Mutations in a minibinder against a Streptomyces tetratricopeptide repeat protein

Target sequence: MIAQLQGDYQQAEDRYRASLTILVELGDRAGIARSYGQLGVLHTQQQGPADGVPYTLQALALELEVGRPPATSLFWLSRQRALLGDDAFRSLLDEQLPGQVVASIMEVTQPQDEPPPDDQSAAP

Starting binder: QKLSEEEIKEKALEKYKKYKKILEKQGNTDKYEIAAAAFREIRKEQPGLSTFEIIEIQLFLLKNG

In silico complex, binder last:
Amino acid sequence: MIAQLQGDYQQAEDRYRASLTILVELGDRAGIARSYGQLGVLHTQQQGPADGVPYTLQALALELEVGRPPATSLFWLSRQRALLGDDAFRSLLDEQLPGQVVASIMEVTQPQDEPPPDDQSAAP
Amino acid sequence: QKLSEEEIKEKALEKYKKYKKILEKQGNTDKYEIAAAAFREIRKEQPGLSTFEIIEIQLFLLKNG
Repeated sequence: MIAQLQGDYQQAEDRYRASLTILVELGDRAGIARSYGQLGVLHTQQQGPADGVPYTLQALALELEVGRPPATSLFWLSRQRALLGDDAFRSLLDEQLPGQVVASIMEVTQPQDEPPPDDQSAAP
Repeated sequence: QKLSEEEIKEKALEKYKKYKKILEKQGNTDKYEIAAAAFREIRKEQPGLSTFEIIEIQLFLLKNG
């Protein structure tokens, strides 16, 4: 059972990485963002929220760059923040981003008071 | 041609208010969609924005829109 589940996660990661390679060759930035988002979810579930955060941040940055709504990425950052606690989450962001950007992300993620918008509660 | 970060944020808020009215009349109050629509217009007017400037403007809209 455990070994089969680990094999299923590896297959999913291989699929997302293969898709990412093709999307980079095509220059499909929206597709690239989706693949990073999927990797963020996979790593959060498989290895823990600390391993998912860098992927979800890449998805967020690309979504914002191409002008797509970032609701799903912000939902997963909020979930990862809830799982890690504020200090650990902030420390991970500080390793990746300038302090002004980290502060802005902390203001738009909601660790305990409100979940992301209602359509986020319908996410898988 | 290049505006300051403060000037860009002021223009972005103007666009946010514009699209908020438009989308609310259509029954859509999703702040993420409103901010994205406002940002797409800003990007057209200011094509040289860096990645971090892009992130800051959009997160600014989500905080202050």

All structures and outcomes here reflect how a prediction model sees the interface, and none was measured experimentally.

(1) D30→N with R43→E comes out ahead in the prediction and becomes the baseline. On binder helix 2, R43 hydrogen-bonds to the backbone of target E65. E43 instead forms a salt bridge with target R29, which may offset the like charge of E65 nearby. Binder Y32, F39 and T51 gain contacts with target G67, E65 and Q58, respectively. Loop position 30 makes no steady contact either way, though its contribution cannot be separated.

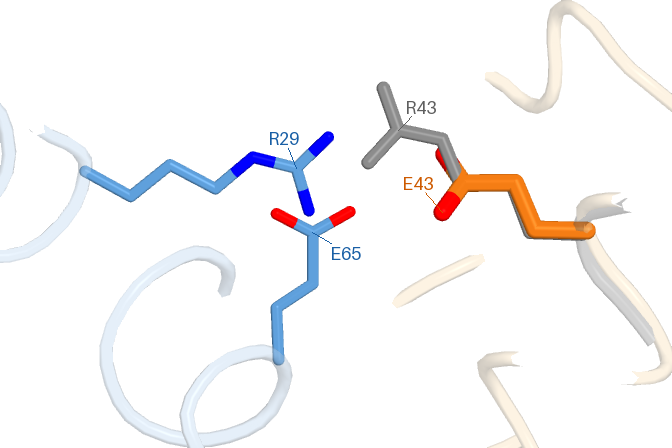
R43→E near target R29 and E65, with the old binder laid onto the new pose (old side chain gray, new orange, target residues blue). Each close-up shows one of several predicted models, with close polar atoms joined by dashes; the discussion ignores those that don't recur across predictions.

(2) Y32→R with E56→D is a large predicted loss, and the model cannot place the mutant reliably. Binder Y32 lies against the target's G67–P70 loop, and E56, on helix 3, against target Q100 and V101. Trading the ring for a charge and shortening the acid may weaken both patches.

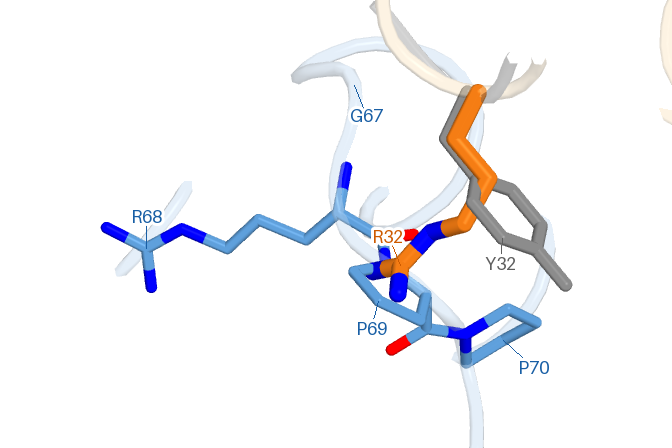
Y32→R laid onto the earlier pose, beside target G67–P70.

(3) K11→L, E33→Y and E56→I fall far behind in the prediction, leaving the binding mode uncertain. In the baseline, K11 has no steady target contact, E33 grazes target G67, and E56 meets target Q100 and V101. These contacts do not explain the loss.

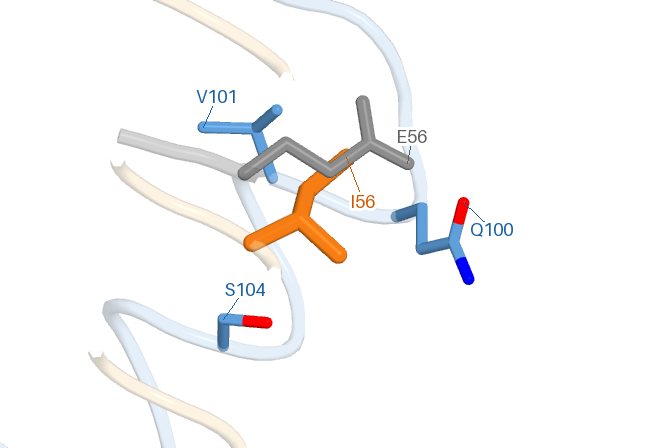
E56→I with target Q100, V101 and S104.

(4) Y32→F, I55→F and E56→N are far inferior by the score, with no dependable pose. Binder I55 nestles against target L57, L60 and A61, where a rigid ring may not fit. Losing the Y32 hydroxyl or shortening residue 56 could also matter.

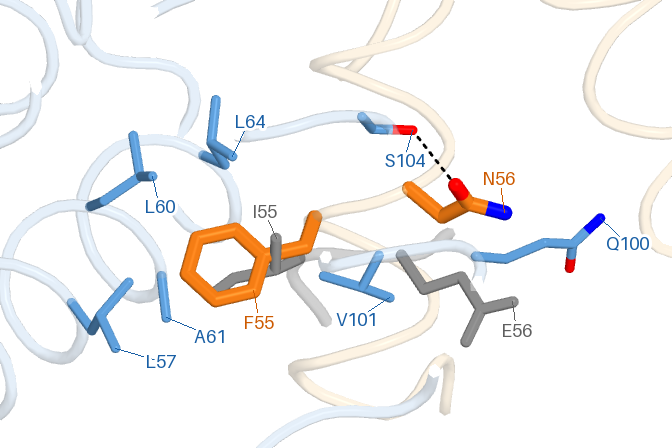
I55→F and E56→N with target L57, L60, A61, Q100 and V101.

(5) I54→K with I55→V is much less likely to bind, by the model, which finds no convincing placement. Both isoleucines touch target A61, and I55 also reaches target L57 and L60. Adding a charge and removing a carbon probably erode this hydrophobic packing.

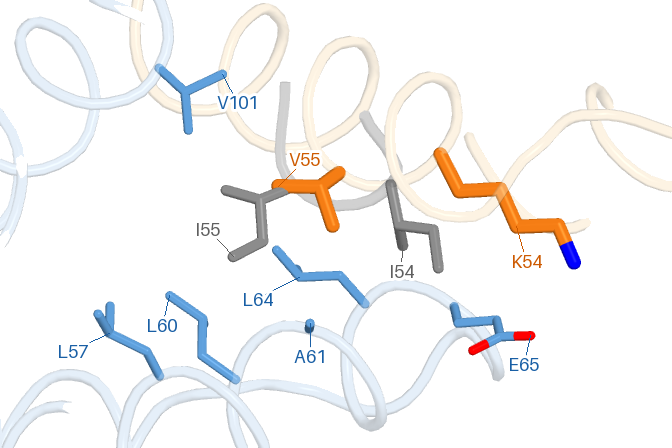
I54→K and I55→V with target L57, L60, A61 and L64.

(6) A36→I with F52→D brings a large predicted loss and an unresolved interface. Binder A36 only brushes target L64–G67, while F52 rests on target L97 and P98. The mutant adds bulk at one site and charge at the other, and neither can be blamed alone.

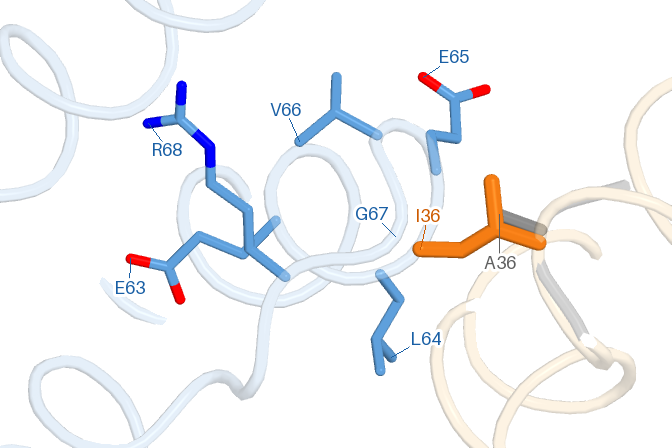
A36→I laid onto the earlier pose, beside target E63–R68.

(7) T51→I with F52→T comes out far behind, without a reliable predicted complex. Isoleucine lacks the hydroxyl that suits T51 to hydrogen bonding with target Q58, and threonine offers target L97 and P98 less surface than F52 does. Either change might contribute.

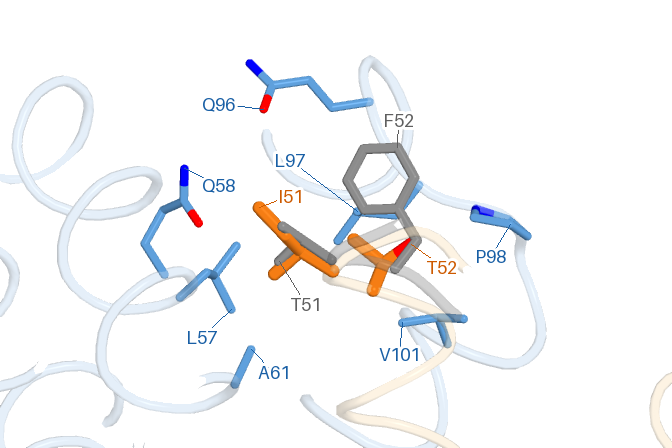
T51→I and F52→T with target Q58, L97 and P98.

(8) F52→D, E56→L and Q58→N give a large predicted gain and are carried forward. Residue 52 moves from target L97 and P98 to P98 and V101. L56 keeps the contacts with target Q100 and V101, and plausibly suits the nonpolar valine better than glutamate does. Binder N58 still touches target L64 but loses the hydrogen bond to its backbone. The gain belongs to the three together.

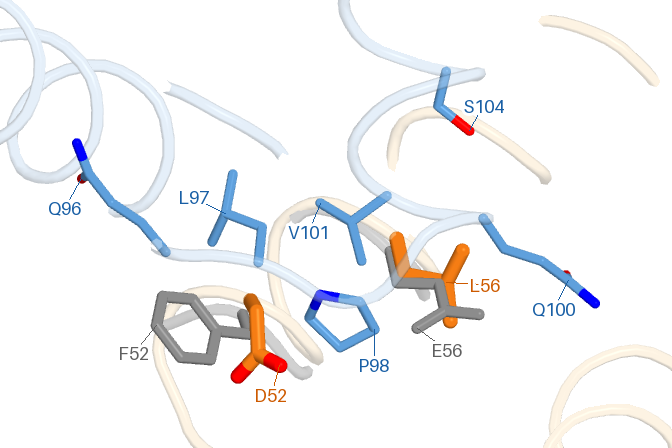
F52→D and E56→L with target L97, P98, Q100 and V101.

(9) Y32→M, I54→R and L59→F are far inferior to the new baseline by the score, and the pose is uncertain. The replaced residues cover the target's G67–P70 loop (Y32), its A61 and E65 (I54), and its L64, S104 and V108 (L59). A lost ring, an added charge or extra bulk could each disturb that packing.

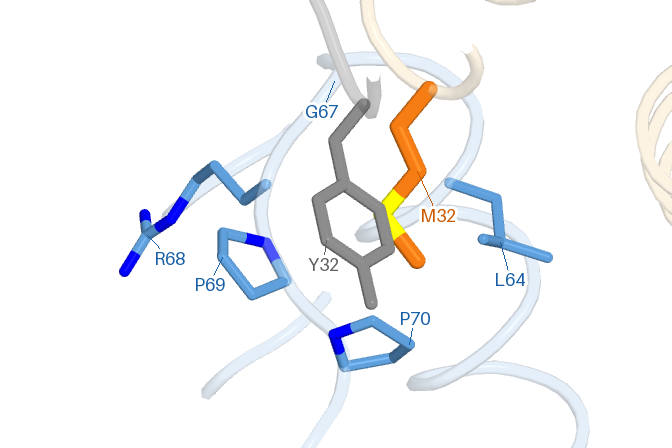
Y32→M with target L64 and G67–P70.

(10) I55→A with L56→D makes binding much less likely, by the model, and no clear pose emerges. Alanine probably cannot span target L57, L60, A61 and V101 as I55 does, while aspartate would put a charge against V101.

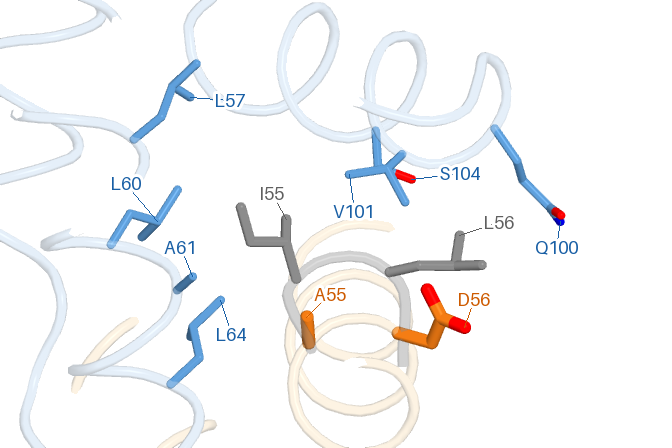
I55→A and L56→D with target L57, L60, A61, Q100 and V101.

(11) E33→H with A36→M is a large predicted loss, despite new contacts. Where the old residues only skim the target, H33 hydrogen-bonds to target D119 and M36 lies on target G67–P69. The binder shifts, its K9 losing a hydrogen bond to target Q100 and its Y32 leaving target G67 and R68. This exchange does not clearly account for the result.

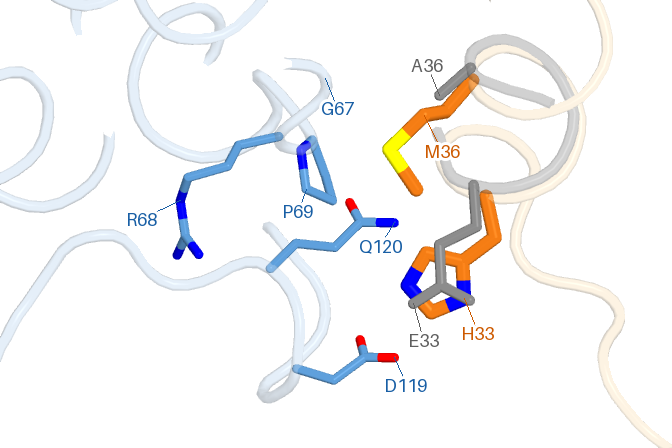
E33→H and A36→M near target G67–P69 and D119, with the old binder laid onto the new pose.

(12) E43→R with N58→Q falls far behind in the prediction. These restored starting residues regain their hydrogen bonds to the backbone of target E65 and L64, respectively. The pose shifts, taking binder Y32 from target G67 and R68 to A71 and L74, and parting binder K9 from target Q100. Added backbone hydrogen bonds evidently do not guarantee a better prediction.

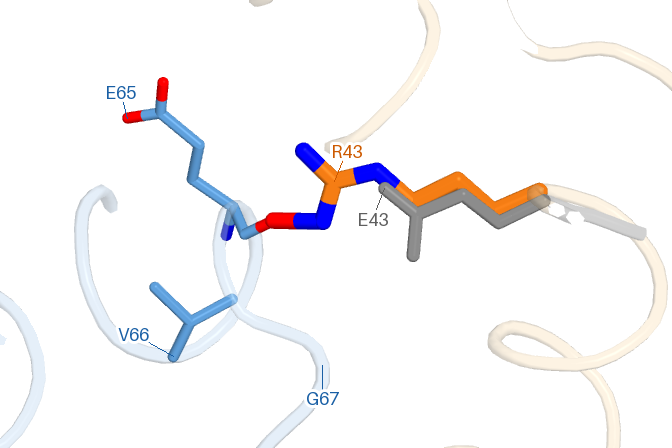
E43→R near target E65–G67, with the old binder laid onto the new pose.

(13) T51→Y with I55→K is much inferior by the score and cannot be positioned with confidence. A bulky ring replaces the small hydrogen-bonding partner of target Q58. Lysine brings a charge toward target L57, L60, A61 and V101, where burying it is probably costly.

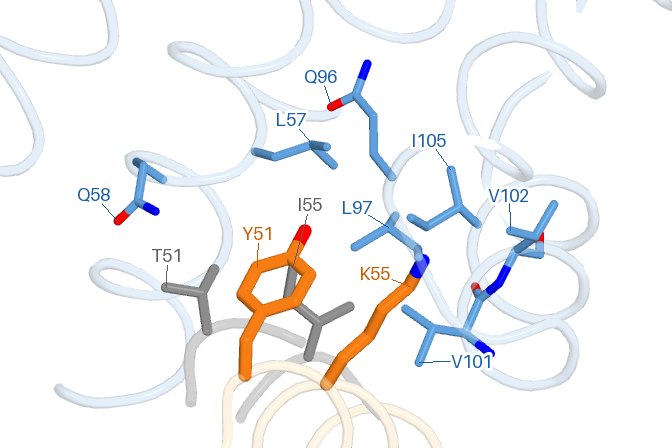
T51→Y and I55→K laid onto the earlier pose, beside target L57, Q58 and V101.

(14) K11→I with D52→F produces a large predicted loss, with no trustworthy pose. Binder K11 has no steady target contact, so replacing D52 beside target P98 and V101 is the likelier cause, although an effect of I11 on the binder's fold remains possible.

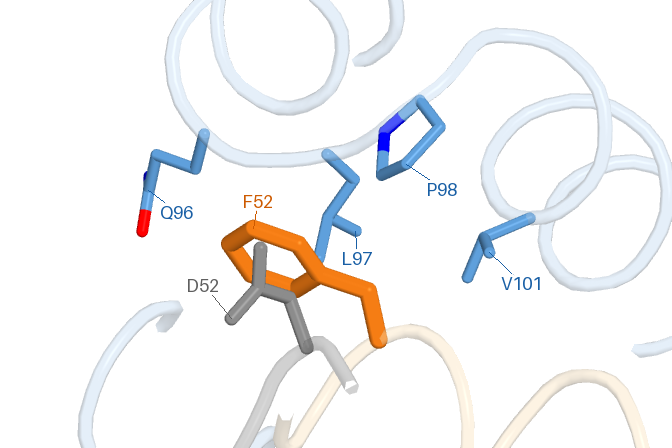
D52→F with target L97, P98 and V101.

(15) E6→H, K9→T and D52→R leave the binder far less likely to bind, by the model. On helix 1, positions 6 and 9 both lose touch with target Q100, removing a hydrogen bond, while E5 gains contact with target P98. R52 lies on target L97 and P98, giving up V101. Either the helix 1 changes or the charge reversal may be responsible.

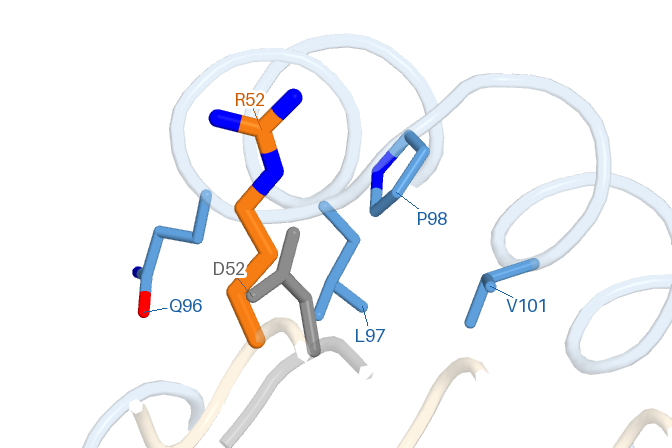
D52→R with target L97, P98 and V101.

(16) A36→I with L56→I is superior by the score and becomes the baseline. I36 packs against target G67–P69, a loop that alanine scarcely reaches, and I56 retains target Q100 and V101. As the pose shifts, binder T51 hydrogen-bonds to target E65, I54 gains target L64, Y32 trades target G67 and R68 for A71, and K9 releases target Q100. Both isoleucines appear in losing mutants (3 and 6), so their value seems to depend on the accompanying residues.

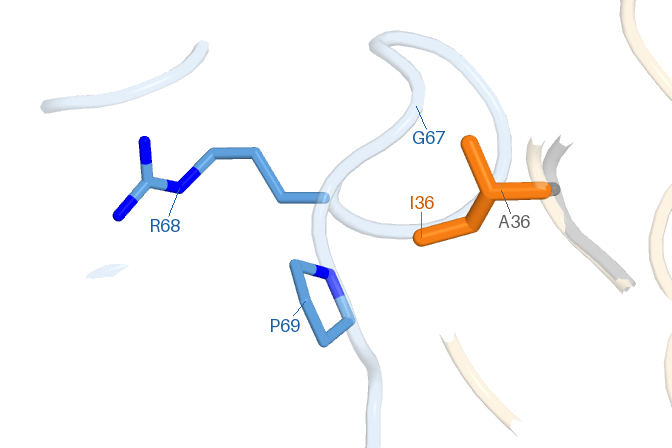
A36→I near target G67–P69, with the old binder laid onto the new pose.

(17) D52→H with I55→T comes out behind in the prediction. H52 keeps the contacts with target P98 and V101, whereas T55 holds only target L64, losing A61 and V101. Reduced hydrophobic packing at position 55 is a plausible cause, though it is not isolated.

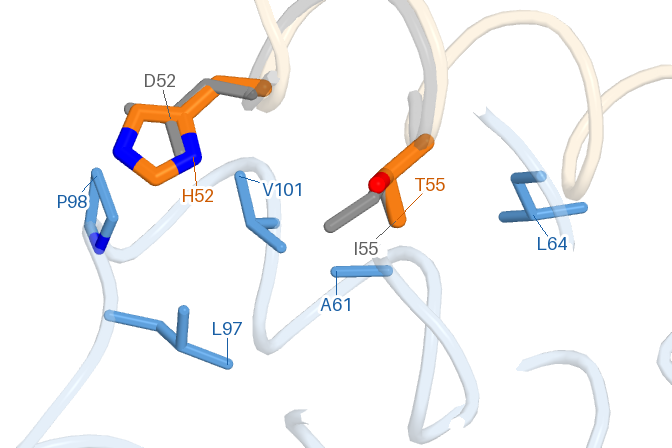
D52→H and I55→T with target A61, L64, P98 and V101.

(18) D52→F with L59→F is a large predicted loss, and the model settles on no reliable arrangement. Binder L59 fits among target L74, S104, I105 and V108, where a ring may be too large. F52 also recurs from losing mutant 14.

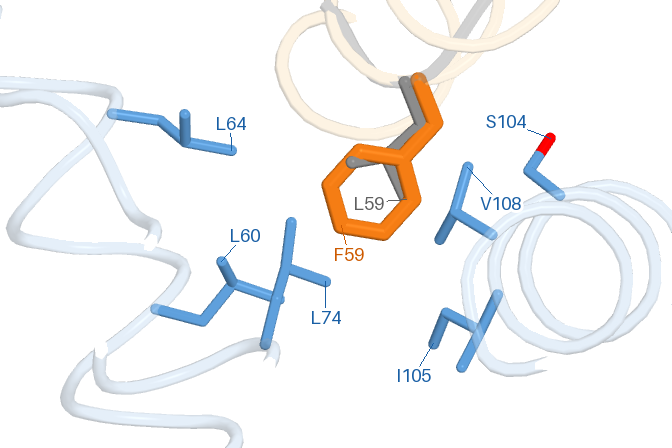
L59→F with target L74, S104, I105 and V108.

(19) Y32→I with I56→Q ends far behind in the prediction, its placement in doubt. Isoleucine may cover target P70 and A71 less well than the flat tyrosine ring, and glutamine presents a polar group to target V101.

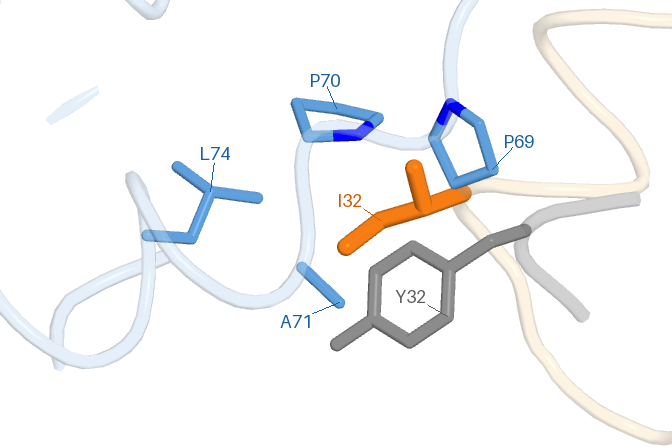
Y32→I with target P69, P70, A71 and L74.

The best design is mutant 16, which is far ahead of the start in the prediction and has a confidently modelled interface. It carries D30→N, A36→I, R43→E, F52→D, E56→I and Q58→N.

Final binder: QKLSEEEIKEKALEKYKKYKKILEKQGNTNKYEIAIAAFREIEKEQPGLSTDEIIIINLFLLKNG

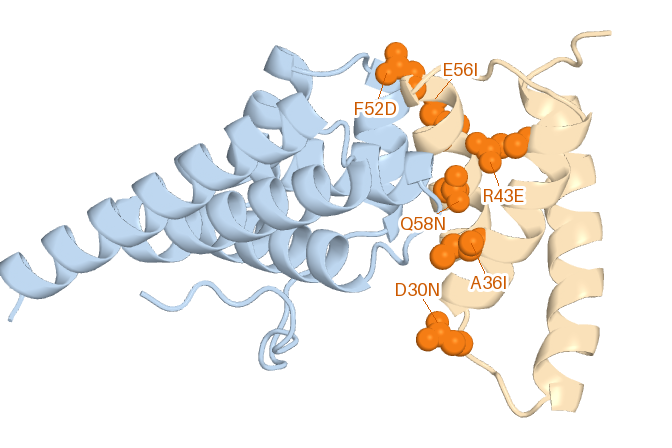
The final complex, with the target pale blue, the binder pale orange and side chains that differ from the start as orange spheres.

The predictions favor an aliphatic face on binder helix 3: I54 and I55 against the target's A61–E65 stretch, leucine or isoleucine at 56 beside target Q100 and V101, and L59 among target L74, S104, I105 and V108. Small polar residues border this face, with T51 hydrogen-bonding to target E65, D52 beside target P98, and N58 on target L64. On binder helix 2, the favored arrangement has Y32 and I36 covering target G67–A71, and glutamate at 43.

The predictions disfavor mutants that replace Y32, make position 55 smaller, aromatic or polar, or put a positive charge at 54, aspartate or an amide at 56, phenylalanine at 59, or a larger side chain at 51. Because every mutant carries several mutations, these preferences apply to combinations and are only inferred for single residues.